# Shaping a nanobody against DsbA

A glutamine at the start of a helix marks this site on disulfide bond formation protein DsbA from Alphaproteobacteria. The starting nanobody's CDR3 loop lies against it, while CDR1 and CDR2 meet a helical face of nonpolar and charged residues.

Target sequence: MIEYSSLTCPHCRQFHTEILPKIKKNYIDTGKVKLIYRDFPFDQLGLLATVMARCAPLKRYFGFIDVLFQKQADWSRSQDPFGELSRIGKLGGLNPSDFDACLKNQELIDGLVEKRLEGQKKFDVNATPTFIIDGDHKIVGSQPYEEFEKVFSQKAK

Starting nanobody: QVQLVESGGGLVQAGGSLRLSCAASRSDIILILMGWYRQAPGKQRELVADITRRGSTNYADSVKGRFTIARDNAKNTAYLQMNSLKPEDTAVYYCNALTIDSRGEGLWGQGTQVTVSS

Predicted complex (target, then binder):
């Protein structure tokens, strides 16, 4: 399953906090489904948060994604969102100097927006979260767990 | 402080053409993504087109084949060529850009009115 997601999207937060744990237990941890997370930043703050998470080693990436969703209101509505993101990064082992260097990594940043446009072109992704299952089934929005289970059961053959 | 300035809007008859321009007030800032949105009265703002620094483009289905987005990275300027205009294209058109330098706030123009008469 491919997920197109934005760190500033409330429905993406809802999926990651309320629905994904059930999918993880029943389908991902059992090896029945592979989750591929695709960045889809809509705004500059979402882009900043994505850059921070992608700056970390790959093994820490999903740890950052989880914290960023859990604390979404705290950093996204702060008077100093950059300062809050830097603080979250530091707590997760990303030094402020490493974050500042990552913000100058033009190849990383351009690559993120190229991947966003790729999703828009290939799968007509125009909202988050959007899920692509086996390349041909699309779920739009934070749907109930049962909608995902219905599709996974059909594809399990 | 960076400002986006739109120009080229106006009144045109159906089937006509307009070319919108959006220039950033500074050329030393990197605009990662530039685009055009539009909003008709009583409707939500919708994406029309956007373009990356590398020239990759995306268009709303309603404008594909009629509108072309381009940009000049040296001038931090985007252009929207609008051909075969229809009355349903009537809206305020807003330029938008993404940049790291503006730290968490989007760059939006003031908007330019496009009116297509039948």
């Amino acid at each position: 399953m491919i997920e197109y997601s934005s760190l500033t999207c409330p429905h993406c937060r809802q999926f990651h906090t309320e629905i994904l744990p059930k999918i993880k237990k029943n389908y991902i941890d059992t090896g029945k489904v592979k989750l591929i997370y695709r960045d889809f930043p809509f705004d500059q703050l979402g882009l900043l948060a994505t850059v921070m998470a992608r700056c970390a080693p790959l093994k820490r990436y999903f740890g950052f994604i989880d914290v960023l969703f859990q604390k979404q209101a705290d950093w996204s509505r702060s008077q100093d969102p950059f300062g809050e993101l830097s603080r979250i990064g530091k707590l997760g082992g990303l030094n402020p100097s490493d974050f500042d260097a990552c913000l100058k990594n033009q190849e990383l940043i351009d690559g993120l927006v190229e991947k966003r446009l790729e999703g828009q072109k290939k799968f007509d992704v125009n909202a988050t979260p959007t899920f692509i299952i086996d390349g041909d089934h699309k779920i739009v929005g934070s749907q109930p767990y049962e909608e995902f289970e219905k599709v996974f059961s059909q594809k399990a053959k | 402080q960076v400002q986006l300035v739109e120009s080229g809007g106006g009144l045109v008859q159906a089937g006509g053409s307009l070319r919108l321009s959006c220039a950033a007030s500074r050329s030393d800032i990197i605009l990662i993504l530039m685009g055009w949105y539009r909003q008709a009265p009583g409707k939500q703002r919708e994406l029309v087109a956007d373009i990356t620094r590398r020239g990759s483009t995306n268009y709303a289905d309603s404008v594909k084949g009629r509108f072309t987005i381009a940009r000049d990275n040296a001038k931090n300027t985007a252009y929207l060529q609008m051909n075969s205009l229809k009355p349903e294209d009537t809206a305020v058109y807003y330029c938008n850009a993404l940049t790291i330098d503006s730290r968490g706030e989007g760059l939006w123009g003031q908007g330019t009115q496009v009116t297509v008469s039948s």

Every structure and effect on binding here is a computational prediction, not a measurement. Numbering runs sequentially along each chain rather than following an antibody scheme. All mutations are in the binder, and each mutant is built from and compared with the incumbent, the best design so far.

## 1. p.Leu98Val

Q: CDR3 Leu98 rests against target Asp43 and Gln44. What does p.Leu98Val do?

A: The mutant is a far poorer predicted binder, with no reliable placement on the target. Valine is shorter and branches nearer the backbone, so it may not reproduce leucine's fit.

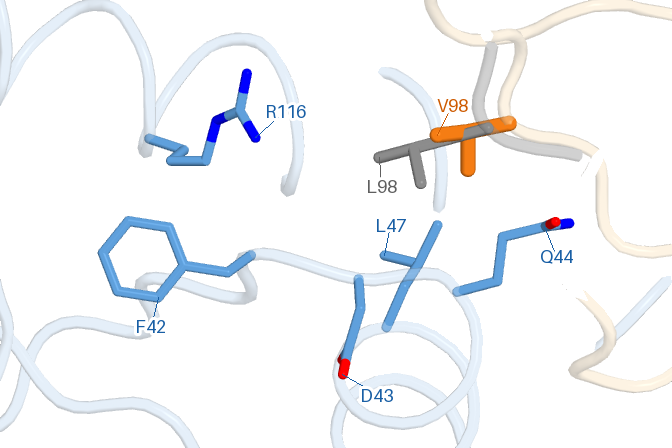
The p.Leu98Val site, with the old side chain gray, the new one orange and target residues, including Asp43 and Gln44, blue. Here and below, any dashes link polar atoms that lie close in one sampled model; the text follows the consensus of the predictions, so the two can differ.

## 2. p.Ile32Leu, p.Leu98Phe, p.Thr99Asp

Q: CDR1 Ile32 contacts target Ile109 and Val113. In CDR3, Leu98 meets target Asp43 and Gln44, and Thr99 grazes the latter. How do p.Ile32Leu, p.Leu98Phe and p.Thr99Asp fare together?

A: The calculation strongly disfavors them. The binding arrangement is uncertain, and no single mutation can be blamed.

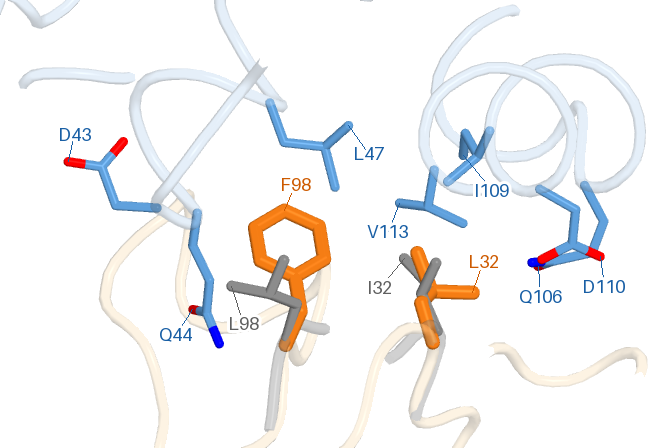
Mutations p.Leu98Phe and p.Ile32Leu, overlaid on the incumbent's pose near target Gln44 and Ile109.

## 3. p.Leu98Ile, p.Ile100Ser, p.Arg103Gly

Q: In CDR3, Leu98 touches target Asp43 and Gln44, Ile100 sits among target Leu47, Leu48, Leu103 and Ile109, and Arg103 meets target Phe82. What follows from p.Leu98Ile, p.Ile100Ser and p.Arg103Gly?

A: The modelled interface deteriorates sharply, leaving no trustworthy contacts. Lost packing surface is a plausible cause, though the effects cannot be separated.

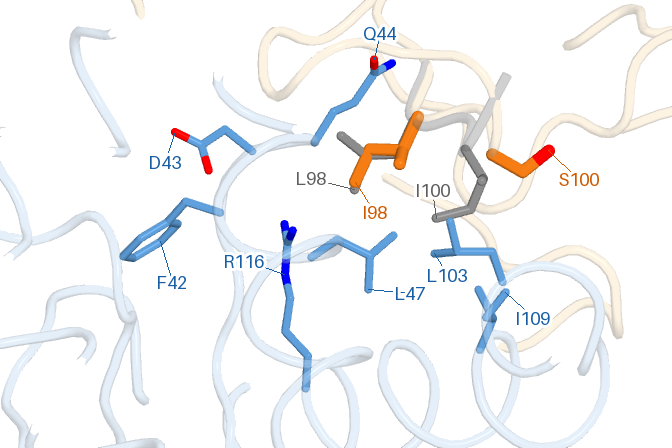
Mutations p.Ile100Ser and p.Leu98Ile, overlaid on the incumbent's pose near target Gln44, Leu47 and Leu103.

## 4. p.Arg53Pro

Q: CDR2 Arg53 lies against target Gln106 and forms a salt bridge with target Asp110. What is the effect of p.Arg53Pro?

A: It is predicted to destabilize the complex greatly, and no dependable structure emerges. Proline cannot form the salt bridge and may also distort the loop.

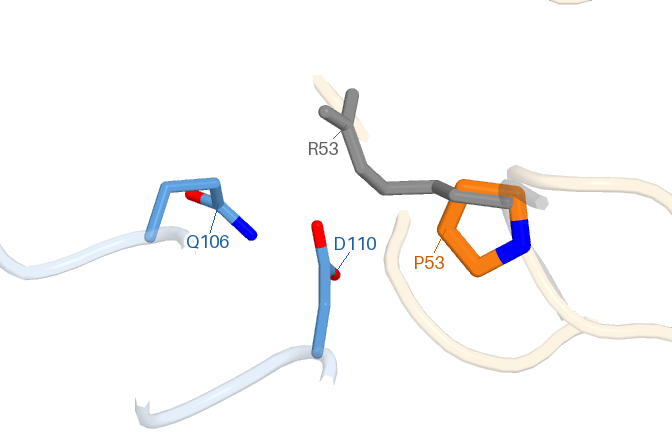
Mutation p.Arg53Pro, overlaid on the incumbent's pose beside target Gln106 and Asp110.

## 5. p.Leu98Thr

Q: How does p.Leu98Thr, which puts a small polar residue where CDR3 meets target Asp43 and Gln44, compare with the incumbent?

A: It is a poorer predicted binder. Thr98 retains only the Gln44 contact, and binder Ala97 loses its backbone hydrogen bond to that glutamine. A shorter side chain probably seats the loop less well, but the contacts do not explain why threonine costs less than valine.

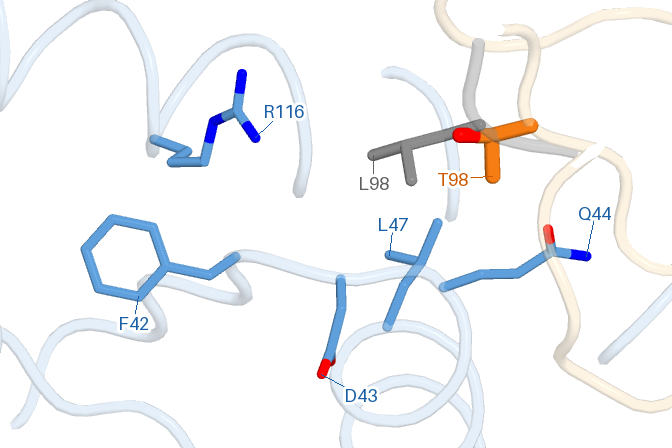
The p.Leu98Thr site with target Phe42, Asp43 and Gln44.

## 6. p.Ile100Ala

Q: CDR3 Ile100 occupies the target's nonpolar patch of Leu47, Leu48, Leu103 and Ile109. What happens with p.Ile100Ala?

A: The modelled interface deteriorates. Ala100 only brushes target Leu103 and Lys104, although binder Arg54 gains a salt bridge to target Asp110. A methyl group seems too small to cover the patch.

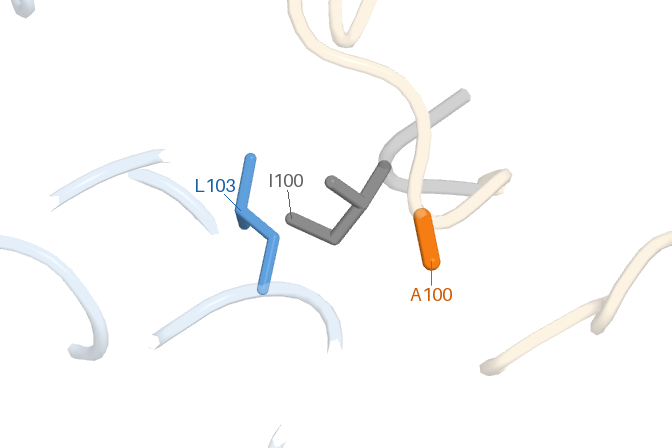
Mutation p.Ile100Ala beside target Leu103, with the old binder overlaid on the new pose.

## 7. p.Leu98Asn

Q: With p.Leu98Asn, an amide replaces the CDR3 hydrocarbon lying against target Asp43 and Gln44. What results?

A: The mutant is heavily disfavored by the calculation and cannot be placed with confidence. Despite the polar neighbours, hydrogen-bonding ability apparently does not replace leucine's packing.

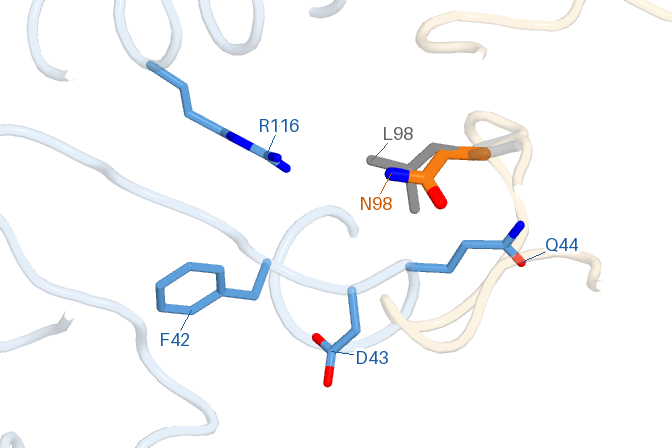
Mutation p.Leu98Asn, overlaid on the incumbent's pose near target Asp43 and Gln44.

## 8. p.Thr99Pro

Q: CDR3 Thr99 makes only glancing contact with target Gln44. How does p.Thr99Pro fare?

A: It gives a much poorer predicted binder with no settled orientation. Proline restricts the backbone and removes its amide hydrogen, which could disrupt the loop even where the side chain contributes little.

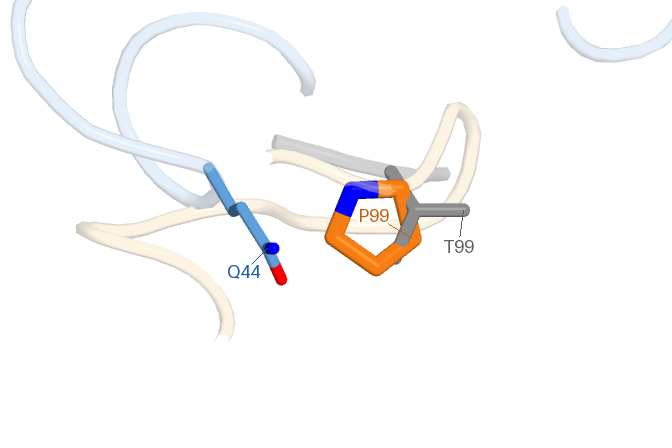
Mutation p.Thr99Pro, overlaid on the incumbent's pose beside target Gln44.

## 9. p.Ser56Arg, p.Thr99Leu, p.Arg103Asp

Q: CDR2 Ser56 hydrogen-bonds to target Glu114, while CDR3 Thr99 skims target Gln44 and CDR3 Arg103 leans on target Phe82. What do p.Ser56Arg, p.Thr99Leu and p.Arg103Asp do?

A: Together they are predicted to destabilize the complex severely. Without a credible binding geometry, the effects of bulk and charge cannot be told apart. The starting design remains the incumbent.

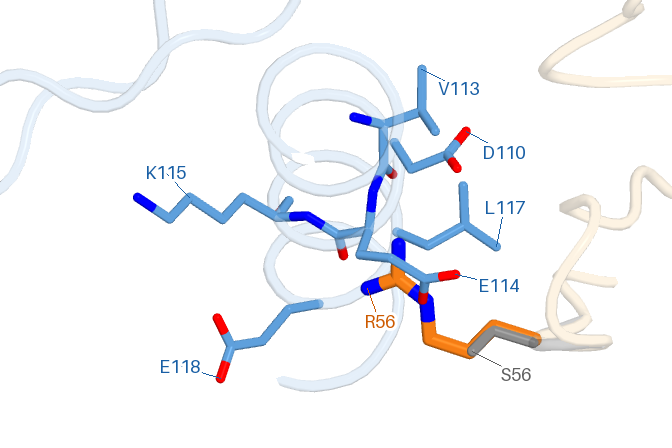
Mutation p.Ser56Arg, overlaid on the incumbent's pose near target Glu114, Leu117 and Glu118.

## 10. p.Ser102Ala

Q: CDR3 Ser102 hydrogen-bonds to target Gln44. What happens when p.Ser102Ala removes its hydroxyl?

A: The modelled interface improves, and this mutant becomes the incumbent. Ala102 scarcely reaches the glutamine, so the contacts do not explain the gain. Perhaps the serine's bond does not repay the cost of taking a hydroxyl out of water.

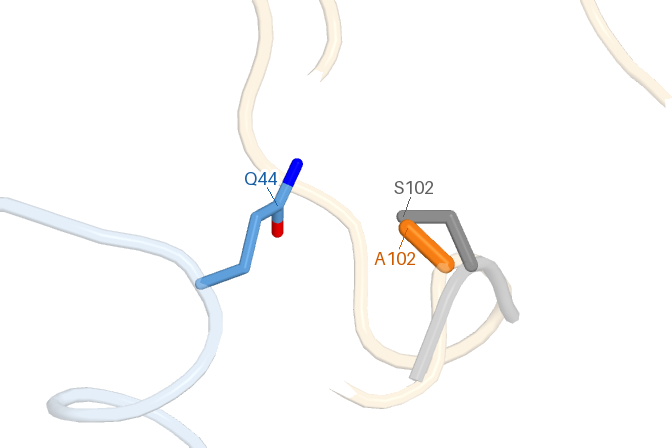
The p.Ser102Ala site with target Gln44.

## 11. p.Ile100Phe

Q: In this incumbent, CDR3 Ile100 contacts target Leu47, Leu103 and Ile109. How does the aromatic ring of p.Ile100Phe fare?

A: The calculation disfavors it. Phe100 keeps those partners and adds target Gln44, Leu48 and Val51, but binder Ala97 loses its backbone hydrogen bond to target Gln44. The ring may gain its contacts by displacing the rest of the loop.

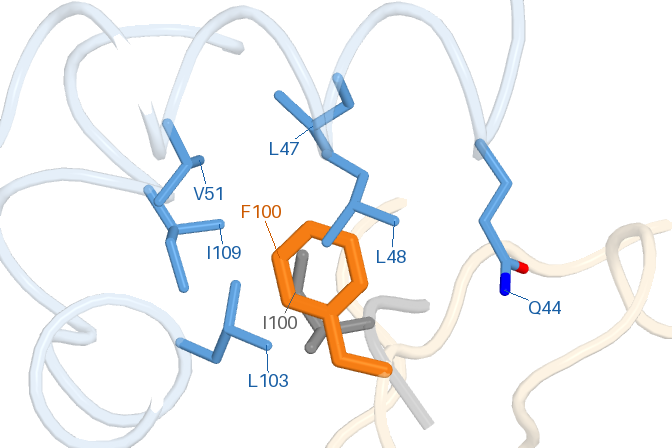
The p.Ile100Phe site with target Leu47, Leu48, Val51, Leu103 and Ile109.

## 12. p.Asp50Tyr

Q: CDR2 Asp50 forms a salt bridge with target Arg116. What follows from p.Asp50Tyr?

A: The result is a poorer predicted binder. Tyr50 touches target Leu117 and hydrogen-bonds to target Gln120, while binder Thr52 and Asn58 lose their respective contacts with those residues. The new interactions probably do not make up for the missing charge pair.

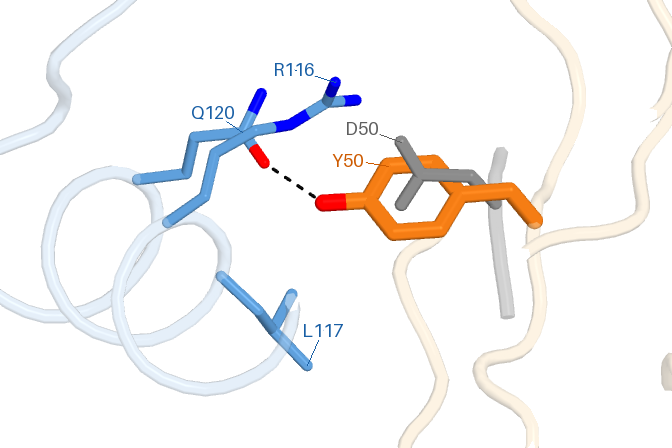
The p.Asp50Tyr site with target Arg116, Leu117 and Gln120.

## 13. p.Leu98Phe

Q: CDR3 Leu98 still contacts target Asp43 and Gln44. What does p.Leu98Phe do alone?

A: It is predicted to destabilize the complex. The ring meets target Phe42 and Asp43, binder Ala97 loses its backbone bond to target Gln44, and binder Arg103 leaves target Phe82. With both smaller and larger replacements disfavored, leucine's particular shape seems to matter.

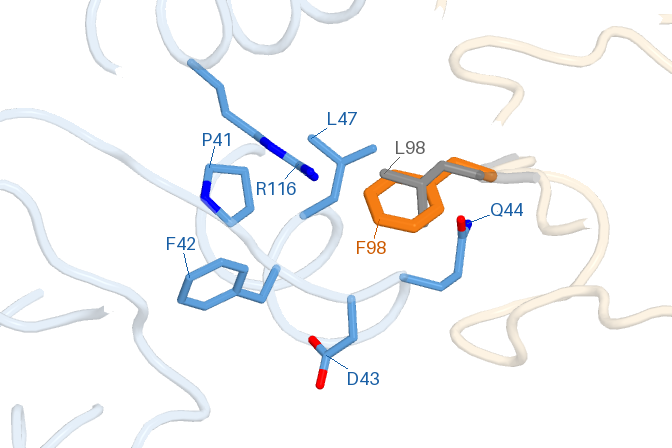
The p.Leu98Phe site with target Phe42, Asp43 and Gln44.

## 14. p.Thr57Leu

Q: CDR2 Thr57 hydrogen-bonds through its backbone to target Lys121. What is the effect of p.Thr57Leu?

A: Predicted binding is essentially unchanged, and the mutation is not kept. Leu57 makes the same bond, presumably because a backbone interaction depends little on this side chain.

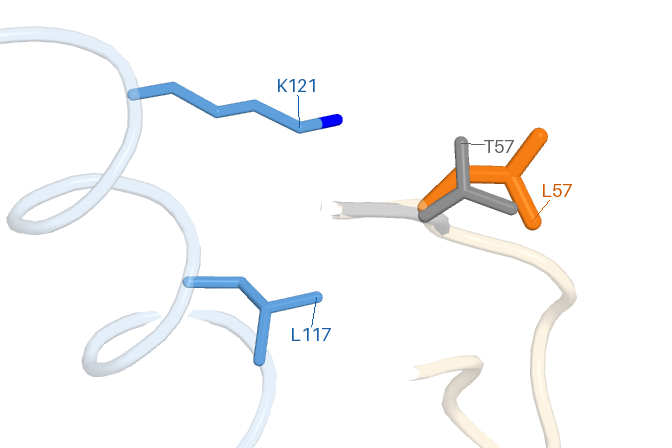
The p.Thr57Leu site with target Leu117 and Lys121.

## 15. p.Ile32Tyr

Q: CDR1 Ile32 rests on target Ile109 and Val113. How does p.Ile32Tyr compare?

A: It is a better predicted binder and becomes the incumbent, retaining p.Ser102Ala. Tyr32 spans target Gln106, Ile109 and Asp110. Binder Leu33 now meets target Val113 and binder Arg53 hydrogen-bonds to target Gln106, though binder Thr99 loses a backbone bond to target Gln44. A broad ring with a polar tip likely suits this partly nonpolar, partly polar surface.

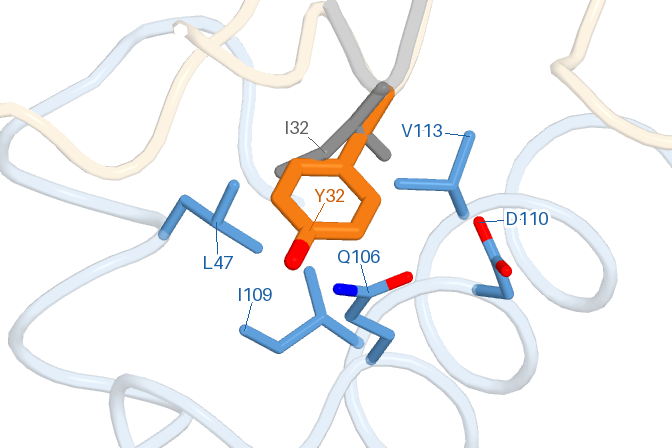
The p.Ile32Tyr site with target Gln106, Ile109, Asp110 and Val113.

## 16. p.Thr52Ile, p.Ile100Thr, p.Glu105Lys

Q: CDR2 Thr52 contacts target Val113, Glu114 and Leu117, hydrogen-bonding to the glutamate. In CDR3, Ile100 covers target Leu47, Leu48, Leu103 and Ile109, and Glu105 grazes target Gln44. What do p.Thr52Ile, p.Ile100Thr and p.Glu105Lys do together?

A: The calculation favors the combination, and all three are kept. Ile52 preserves the packing, although both it and binder Ser56 now lack hydrogen bonds to target Glu114. Thr100 stays on the patch and adds a hydrogen bond to the backbone of target Leu103, while Lys105 only skims target Gln44 and Leu45. Binder Thr99 regains its backbone bond to target Gln44. Preserved packing with firmer CDR3 anchoring may explain the gain, but no mutation can be credited alone.

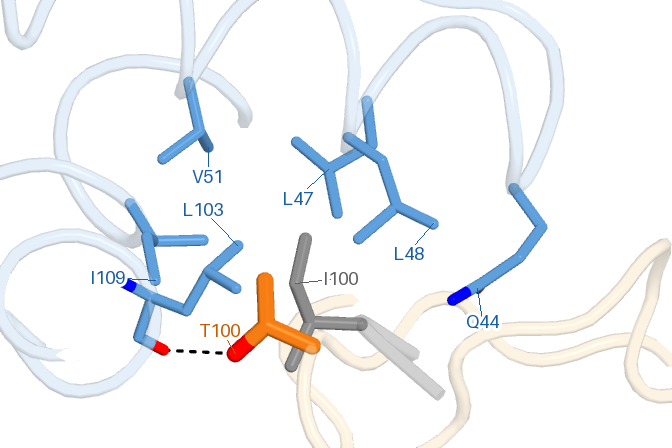
The p.Ile100Thr site with target Leu47, Leu48, Leu103 and Ile109.

## What this target wants

The best design carries p.Ile32Tyr, p.Thr52Ile, p.Ile100Thr, p.Ser102Ala and p.Glu105Lys. It is a far better predicted binder than the starting nanobody, with a confidently modelled interface.

Final nanobody: QVQLVESGGGLVQAGGSLRLSCAASRSDIILYLMGWYRQAPGKQRELVADIIRRGSTNYADSVKGRFTIARDNAKNTAYLQMNSLKPEDTAVYYCNALTTDARGKGLWGQGTQVTVSS

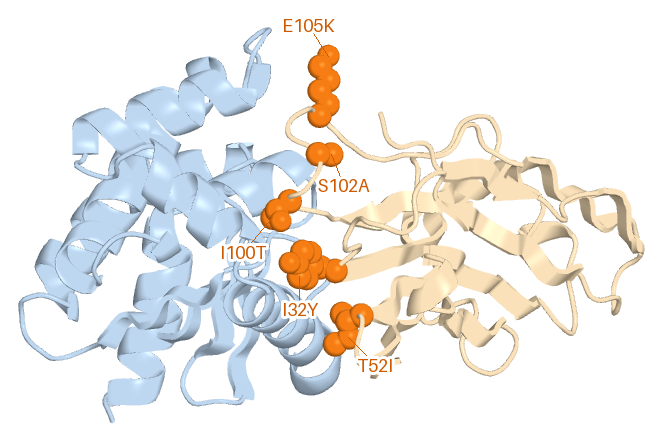
The whole final complex, with the target pale blue, the binder pale orange and side chains that differ from the start as orange spheres.

In CDR3, the predictions favor leucine at 98, alanine over serine at 102, and a backbone able to hydrogen-bond to target Gln44. Binder position 100 appears to need a medium-sized, branched side chain on the nonpolar patch: isoleucine, or threonine as seen in combination.

Along the target helix bearing Asp110 and Arg116, they favor binder Tyr32 and the complementary charges of binder Arg53 and Asp50. Isoleucine at binder position 52 fits there too, though it is never tested alone.

The predictions argue against proline at binder positions 53 and 99, replacing Leu98, trading Asp50's charge for a ring, and putting alanine or phenylalanine at 100. They appear to reward a matching shape more than simply added contacts.